Mutating an antibody Fv against a DnaA N-terminal domain-containing protein

The starting design was an antibody Fv set against a DnaA N-terminal domain-containing protein from Bradyrhizobium erythrophlei. All structures and changes in binding were computed, and none was measured.

Target sequence: MLPTKAQQQAIEAKLNFVLGADTYDRWFLGFACGGLTDDTVEVFVKDGDTAAVVGTEYSWHVAVIVENVLKKPVKRVNVLSKDTSQAR

Starting design: VH: EVQLLESGPELVRLGASVKVSCKASGYTFTDYFMYWVKQSHGKSLEWIGYIYPKLEEASYNQKFKGKATLTVDKSSSTAFMHLNSLTSEDSAVYYCARSLRASGGGKIENYWGQGTSVTVSS VL: DIVMTQAAPSVPVTPGESVSISCRSSKSLVSYTGVINLYWFLQRPGQSPQLLIYRLSNRYSGVPDRFSGSGSGTAFTLRISKVEAEDVGVYYCMQTLELPITFGGGTKLDVK

Here is the predicted structure of the unmutated complex.
Amino acid sequence: MLPTKAQQQAIEAKLNFVLGADTYDRWFLGFACGGLTDDTVEVFVKDGDTAAVVGTEYSWHVAVIVENVLKKPVKRVNVLSKDTSQAR
Amino acid sequence: EVQLLESGPELVRLGASVKVSCKASGYTFTDYFMYWVKQSHGKSLEWIGYIYPKLEEASYNQKFKGKATLTVDKSSSTAFMHLNSLTSEDSAVYYCARSLRASGGGKIENYWGQGTSVTVSS
Amino acid sequence: DIVMTQAAPSVPVTPGESVSISCRSSKSLVSYTGVINLYWFLQRPGQSPQLLIYRLSNRYSGVPDRFSGSGSGTAFTLRISKVEAEDVGVYYCMQTLELPITFGGGTKLDVK
């Protein structure tokens, strides 16, 4: 399932609040939640280097926030880069 | 200087409830997740769940849903784990453990409470 | 749930020798971005667990370089070269790829 526009904004606001503006702007600016399927959420960030950092450092922040906003379990977070065409 | 100080040993009756506390000091309580772990005598470690104090939001291992409830008191920098309807299988040492890194970033540091022994008697 | 298996409940060792402790996962621990969220802890007698290795092969601050972690998607090894008396205890692997977080059953380092 995809989050609504309001749910996406709530997720962004909560991430910004808990991480602080500098960390949020560095790693999450322009991020989008994709689908939630089989308790796995996909999250899209600007590029591959950002995806590596978010996947390594911030997956459980994303998981707890998405679970509470969508009212659905999140057991795993897959972090992907947006289609910027740079990596391939 | 970081310390997680758990409440003392508990001897409780079958069917009763217990609340274990974990008082944090030496760091910003709301910047870190707090994890809870069960260690049965002579057995491995089991993750119960975590709570994120800034949001007061928790996630649980399904095995412990309905058994354990995680809460915090931000004003006293204290995390709590409540266990209900105790059986002999709940007899164990229970640990609190802080997440390794602050939400805003920083260095990796590992801190565990000293453990709270809970003994359920018939 | 991802099952973490440490097949050896104990490993005998003579001080000064090297030892390897094995851990296997029921599912690949390689994340979508290629990171392996596999951790090693030591629990000395009467103490809380303490972190040795994070994300497969990174030594925690203060851990001697005689400890090293390695592995692939489902098979992991903690190597202790030149074992010392202070290394006695139970070693646990742990994964954080998926909830619930799960631990191996532990491997006791049994000093002769």
């Amino acid at each position: 399932m995809l989050p609504t526009k309001a749910q996406q904004q709530a997720i962004e606001a909560k991430l910004n609040f808990v991480l602080g503006a500098d960390t949020y702007d560095r790693w999450f600016l322009g991020f989008a939640c994709g689908g939630l399927t089989d308790d796995t959420v996909e999250v899209f960030v600007k590029d591959g280097d950002t995806a590596a950092v978010v996947g390594t450092e911030y997956s459980w922040h994303v998981a707890v926030i998405v679970e509470n906003v969508l009212k659905k379990p999140v057991k795993r977070v897959n972090v992907l880069s947006k289609d910027t065409s740079q990596a391939r | 200087e970081v310390q997680l100080l758990e409440s003392g040993p508990e001897l409780v009756r079958l069917g009763a409830s217990v609340k274990v506390s974990c008082k944090a000091s030496g760091y910003t309580f709301t910047d870190y997740f707090m994890y809870w772990v069960k260690q049965s005598h002579g057995k491995s470690l089991e993750w119960i769940g975590y709570i994120y104090p800034k949001l007061e939001e928790a996630s649980y291992n399904q095995k412990f849903k309905g058994k354990a409830t995680l809460t915090v008191d931000k004003s006293s920098s204290t995390a709590f784990m409540h266990l209900n309807s105790l059986t002999s299988e709940d007899s164990a040492v229970y640990y609190c453990a802080r997440s390794l890194r602050a939400s805003g970033g920083g260095k990796i540091e590992n801190y565990w409470g000293q453990g709270t022994s809970v003994t359920v008697s018939s | 749930d991802i099952v973490m298996t440490q097949a050896a409940p104990s490993v005998p060792v003579t001080p000064g020798e090297s030892v390897s402790i094995s851990c296997r996962s029921s599912k690949s621990l390689v994340s979508y971005t290629g990171v392996i969220n596999l951790y090693w802890f030591l629990q000395r007698p009467g103490q809380s667990p303490q972190l040795l290795i994070y994300r497969l092969s990174n030594r925690y601050s203060g851990v001697p370089d005689r400890f090293s972690g390695s592995g692939s998607g489902t098979a992991f090894t903690l190597r202790i070269s030149k074992v010392e008396a202070e290394d006695v205890g139970v070693y646990y692997c742990m994964q954080t790829l998926e909830l619930p977080i799960t631990f191996g059953g532990g491997t006791k380092l049994d000093v002769k």

Numbering ran sequentially along each chain, without an antibody scheme. Binder residues are marked VH or VL, and the others belong to the target.

VH covered a largely nonpolar helical surface. VH Phe33 lay against target Trp60, His61 and Val64, and VH Leu55 against Phe17, Val18 and Ile65. VH Tyr50, Tyr52 and Lys54 added packing, while VH Glu57 formed a salt bridge with Lys14. VL reached the target's strands and an adjoining loop: VL Tyr32 rested on Asn78 and Leu80, VL Glu98 paired with Arg76, and VL Leu99 touched Trp60 and Lys75. This design was the first reference, the best so far, from which each mutant was made and against which it was judged.

1. VH Phe33Val + VH Leu55Ile + VL Arg55Asn + VL Leu97Met made the modelled interface deteriorate sharply. The mutant could not be placed reliably, so its contacts were unknown. In the reference, the two VH residues had covered the hydrophobic helical patch, VL Arg55 had met target Thr56, and VL Leu97 had met Arg76. Valine may have been too small to replace the ring, but no single mutation could be blamed.

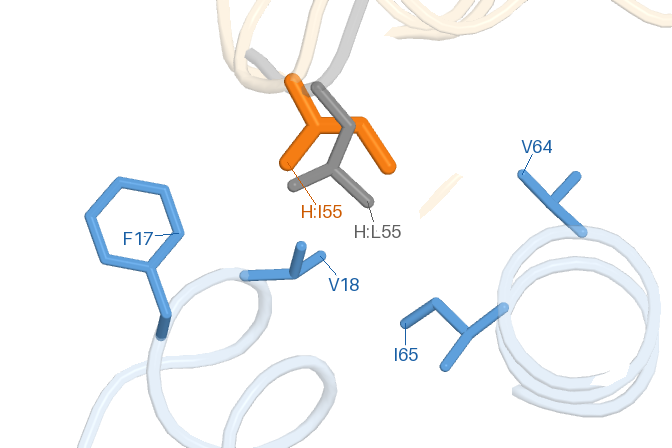
VH Leu55Ile near target Phe17, Val18, Val64 and Ile65, with the old side chain gray, the new one orange and target residues blue. In every panel, a dashed line is a polar contact in that particular model; only those that persist from model to model count as bonds in the text.

2. VH Leu55Ile alone left predicted binding about the same, and the reference stayed. The CDR-H2 leucine had touched target Phe17, Val18 and Ile65, whereas isoleucine kept only Phe17. The position apparently tolerated a differently branched hydrophobe, and this mutation by itself did not account for the first mutant's result.

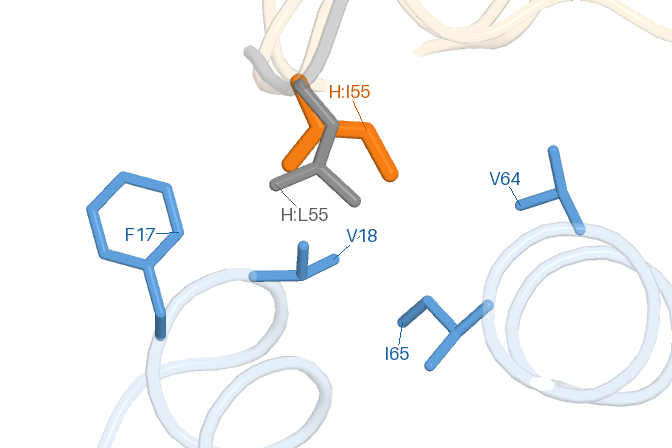
VH Leu55Ile beside target Phe17, Val18, Val64 and Ile65.

3. With VH Phe33Trp + VH Glu57Gln + VL Tyr32Phe + VL Thr96Ile, the Fv was predicted to bind more weakly. Both new aromatic residues kept their predecessors' partners, and VL Ile96 still only grazed target Trp60. VH Gln57 gave up the Lys14 salt bridge, retained a hydrogen bond to Asn68 and added one to the Val64 backbone. VH Ser103 gained a backbone hydrogen bond to His61, while VH Leu55 lost Ile65. These mixed changes did not single out a cause.

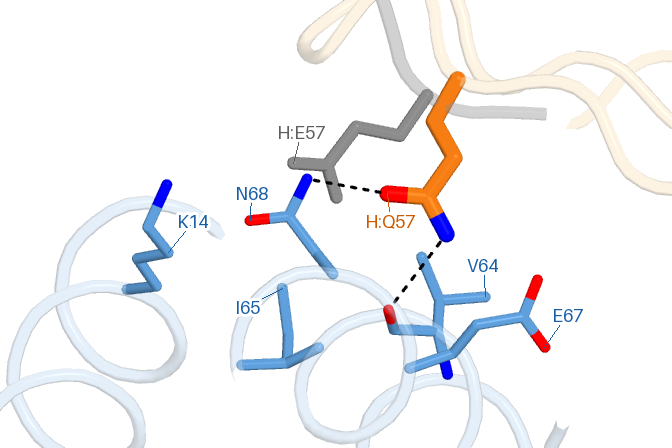
VH Glu57Gln among target Lys14, Val64, Ile65, Glu67 and Asn68.

4. VL Lys27Leu made no appreciable difference to the modelled interface and was not kept. The CDR-L1 lysine had sat near the like charge of target Arg76; leucine made no lasting contact. VL Glu98 shifted its packing from Arg76 to Lys75. Any repulsion was probably mild, since a flexible lysine can turn toward water.

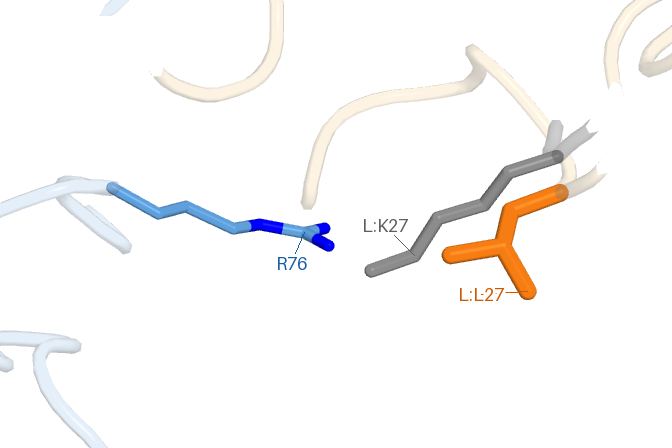
VL Lys27Leu near target Arg76.

5. For VH Glu57Asn, predicted binding was essentially unchanged, and the reference stood. The shorter, neutral CDR-H2 side chain lost the salt bridge to target Lys14 and the hydrogen bond and packing with Asn68, settling against Val64 instead. The glutamate's polar contacts thus seemed to bring little net benefit.

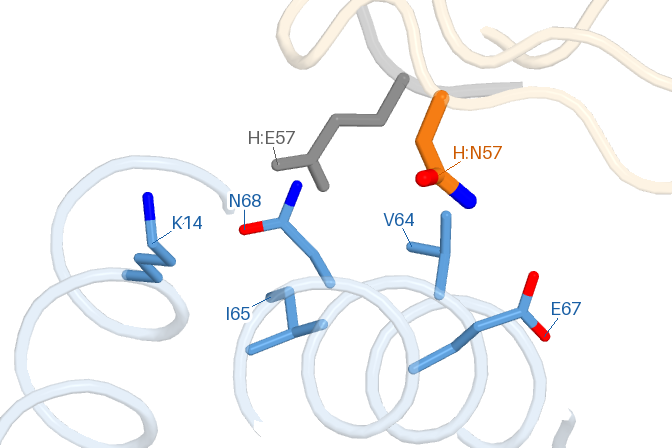
VH Glu57Asn with target Lys14, Val64, Ile65, Glu67 and Asn68.

6. VH Tyr50Arg + VH Leu55Pro + VH Glu57Arg + VL Thr96Pro was predicted to bind much more weakly, and no dependable arrangement of the complex emerged. Arginines replaced a ring that had covered target Val64 and an acid that had paired with Lys14. Prolines, which restrict the backbone, entered CDR-H2 and CDR-L3. Either misplaced charge or distorted loops could have contributed.

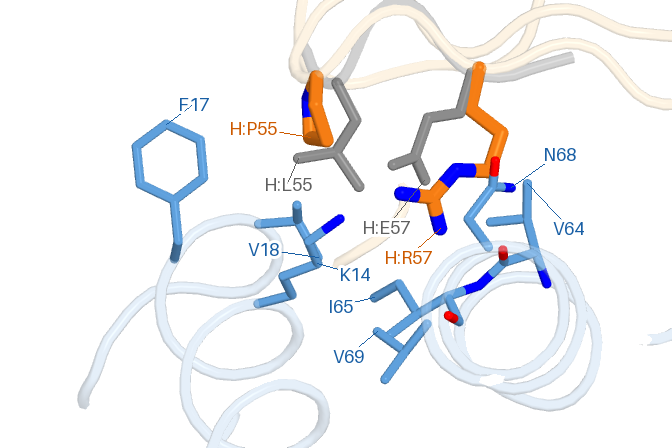
VH Glu57Arg and VH Leu55Pro, overlaid on the reference pose, near target Lys14, Phe17, Val18, Val64, Ile65 and Asn68.

7. A large deterioration of the modelled interface followed VH Phe33Asn + VH Arg101Asn + VL Val35Ala + VL Leu99Phe. The mutant's position was too uncertain to assign contacts. VH Arg101 and VL Val35 had only brushed the target, whereas VH Phe33 and VL Leu99 had both leaned on Trp60, the latter also bonding backbone to backbone with Lys75. Disturbed packing around Trp60 was a plausible but unproven cause.

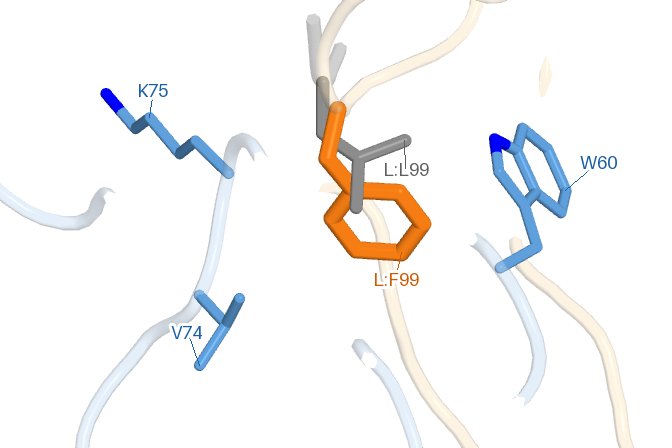
VL Leu99Phe beside target Trp60, Val74 and Lys75.

8. VH Glu57Leu improved the modelled interface and became the new reference. Leucine gave up the Lys14 salt bridge and the Asn68 hydrogen bond, but lay against both Val64 and Asn68 on the target helix. VH Ser103 also came against His61. Because asparagine had removed the charge without benefit, the gain probably came from the larger nonpolar side chain, which could cover the helix without burying a polar group.

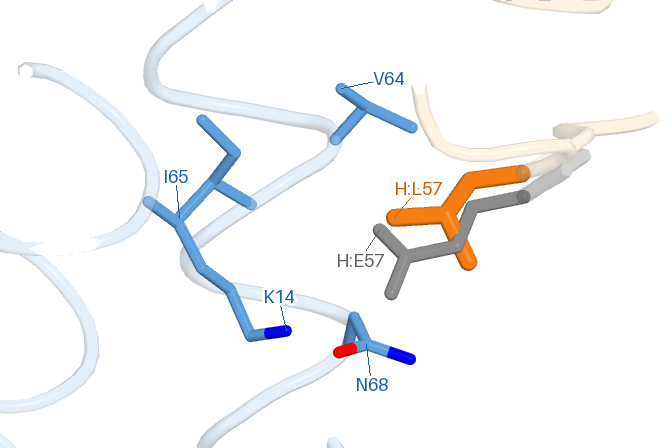
VH Glu57Leu among target Lys14, Val64, Ile65 and Asn68.

9. Predicted binding became far weaker with VH Phe33Tyr + VH Leu55Thr + VL Leu97Ile + VL Leu99Gln. No trustworthy pose was obtained. Polar groups entered nonpolar side chains that had faced target Trp60, Val64 and the Phe17 patch, and the residue against Arg76 changed shape. Stripping water from such groups is costly unless they find partners, which may have explained the combined loss.

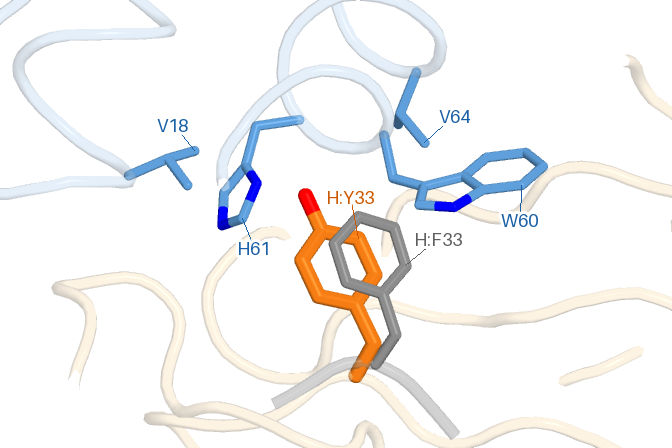
VH Phe33Tyr with target Val18, Trp60, His61 and Val64.

10. The VL Tyr32Asn mutant was predicted to bind more tightly and was carried forward. The CDR-L1 tyrosine had lain across target Asn78 and Leu80; asparagine kept Asn78 and hydrogen-bonded to the backbone of Val79 in the strand. Elsewhere, VH Tyr35 and VL Ile101 met Trp60, and VH Ser59 bonded to Glu67. VL Leu99 left Trp60, and VH Gly104 lost a backbone hydrogen bond to Thr23. These scattered changes suggested that removing the bulky ring let the Fv settle differently.

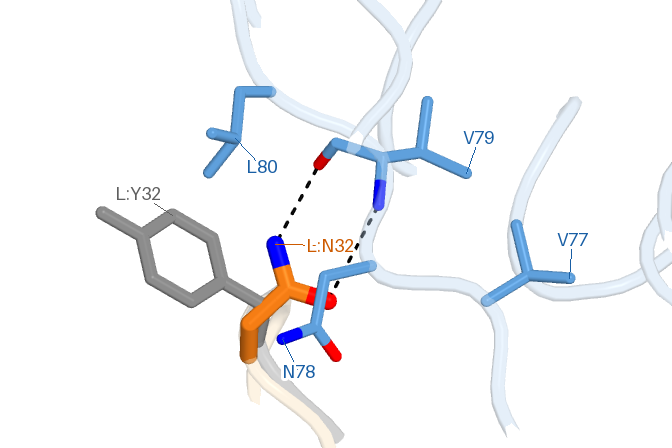
VL Tyr32Asn against target Val77, Asn78, Val79 and Leu80.

11. The modelled interface improved with VH Ala102Ser + VH Asn110His + VL Val30Leu + VL Thr96Ser, and all four mutations entered the reference. In CDR-H3, VH Ala102 had made no stable contact, but serine hydrogen-bonded to target Glu57 through both backbone and side chain. VH Arg101 traded packing on that glutamate for a bond to its backbone, VH Ser99 met Trp60, and VH Ser103 left His61. The other mutated residues had little or no target contact before or after. A hydroxyl suits a carboxylate, but the serine's share of the gain was not isolated.

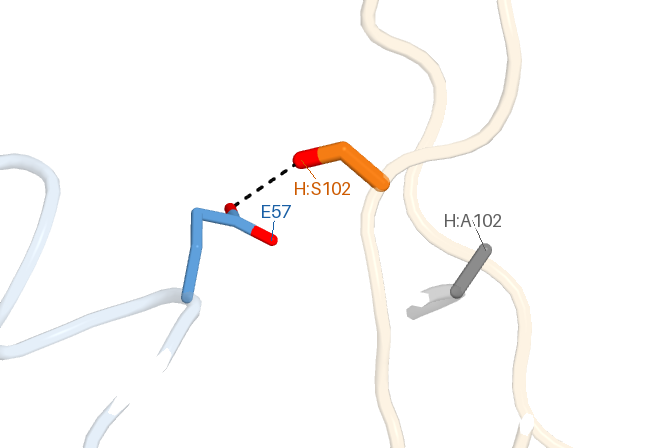
VH Ala102Ser beside target Glu57, with the earlier binder overlaid on the new pose.

12. VL Asn32Leu was predicted to bind about as well as the reference and was not adopted. Leucine lost the hydrogen bond to target Val79 but touched both Asn78 and Leu80, while VH Arg101 lost its bond to the Glu57 backbone. Since leucine matched asparagine, the earlier gain over tyrosine may have owed more to reduced bulk than to a particular hydrogen bond.

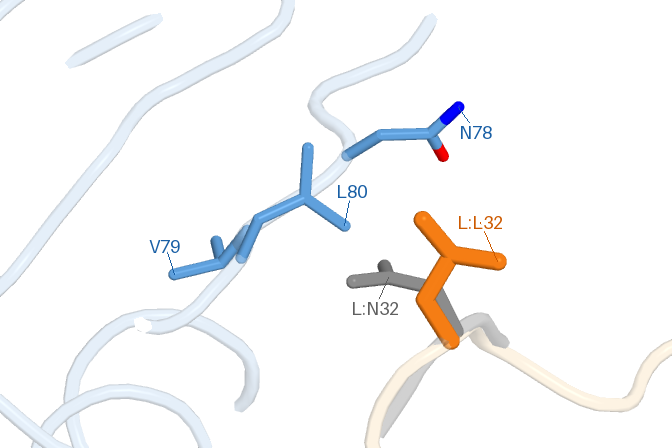
VL Asn32Leu against target Asn78, Val79 and Leu80.

13. VH Tyr50Leu + VH Ser102Arg + VL Lys27Arg + VL Arg55Leu caused the modelled interface to deteriorate greatly. VH Tyr50 had covered target Trp60 and Val64, but leucine scarcely reached Val64. VH Arg102 lost the serine's bonds to Glu57 and found no steady partner, nor did VL Arg27. VL Leu55 lost the arginine's hydrogen bond to the Thr56 backbone and most of its packing. VH Tyr35 and Ser99 also left Trp60, and VH Ser59 left Glu67. New contacts from VH Arg101, VH Ser103 and VL Leu99 evidently did not compensate, though the loss could not be divided among the mutations.

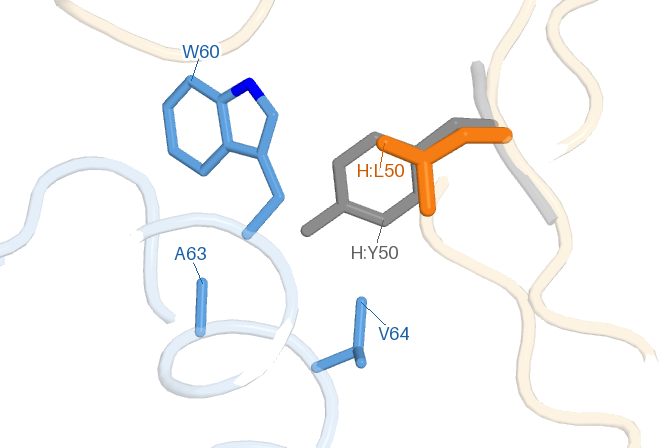
VH Tyr50Leu near target Trp60, Ala63 and Val64.

14. Little changed in predicted binding with VL Thr33Val, so the reference was retained. Valine, similar in shape to threonine, kept the CDR-L1 packing on target Ala51 and Ala52, suggesting that the hydroxyl was dispensable. The hydrogen bonds from VH Arg101 and the VH Ser102 side chain to target Glu57 disappeared, which cautioned against crediting them with much.

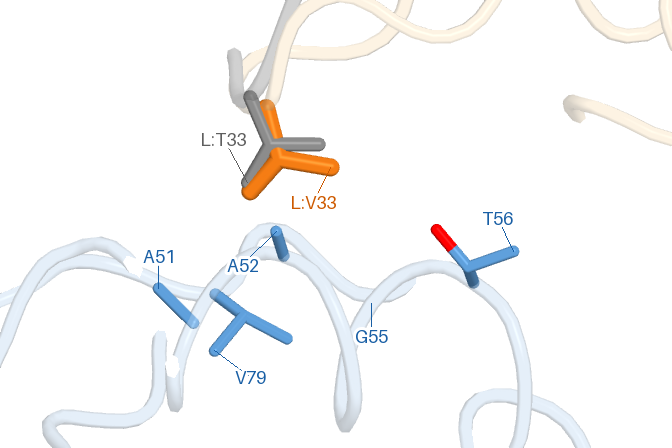
VL Thr33Val with target Ala51, Ala52, Gly55, Thr56 and Val79.

15. VL Leu30Met left the modelled interface much as it was and was not kept. Both side chains only skimmed target Arg76, so this CDR-L1 position was probably too peripheral for the exchange to matter.

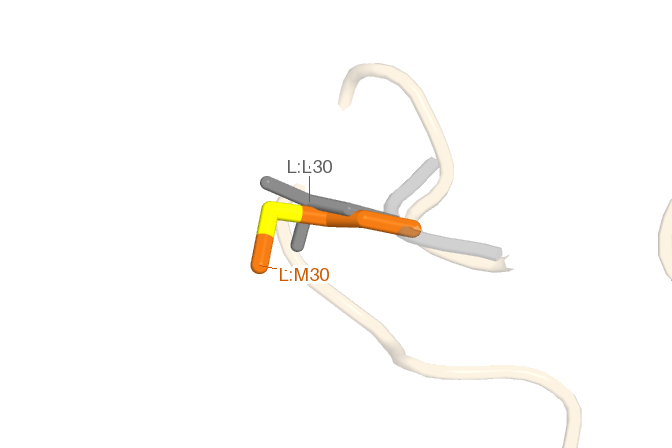
VL Leu30Met, with no target residue near enough to be drawn.

The best design was mutant 11, carrying VH Glu57Leu + VH Ala102Ser + VH Asn110His + VL Val30Leu + VL Tyr32Asn + VL Thr96Ser. It had a confidently modelled interface and was predicted to bind far more tightly than the starting design.

Final design: VH: EVQLLESGPELVRLGASVKVSCKASGYTFTDYFMYWVKQSHGKSLEWIGYIYPKLELASYNQKFKGKATLTVDKSSSTAFMHLNSLTSEDSAVYYCARSLRSSGGGKIEHYWGQGTSVTVSS VL: DIVMTQAAPSVPVTPGESVSISCRSSKSLLSNTGVINLYWFLQRPGQSPQLLIYRLSNRYSGVPDRFSGSGSGTAFTLRISKVEAEDVGVYYCMQSLELPITFGGGTKLDVK

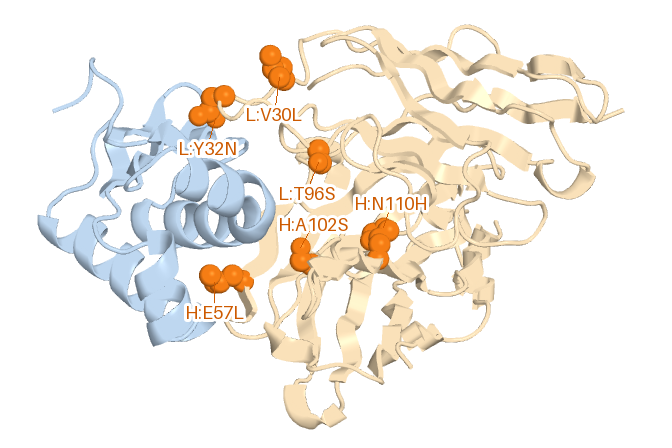
The whole final complex, with the target pale blue, the binder pale orange and side chains differing from the start as orange spheres.

The predictions favored nonpolar cover over the target's helices: aromatic VH Phe33 and Tyr50 on Trp60 and Val64, leucine or isoleucine at VH position 55 by Phe17, and leucine at VH position 57, even at the cost of a salt bridge. At the strand, they favored asparagine or leucine at VL position 32, both smaller than the original tyrosine.

Around that core, the best model placed a small hydrogen-bond donor, VH Ser102, at target Glu57, VL Arg55 at Thr56, acidic VL Glu98 at Arg76 and the VL Leu99 backbone at Lys75, though their separate worth was not established. The predictions disfavored mutants that replaced VH Phe33, VH Tyr50 or VL Leu99, or put polar residues or proline at VH position 55. Those changes always came with others, so the warning applied to the combinations.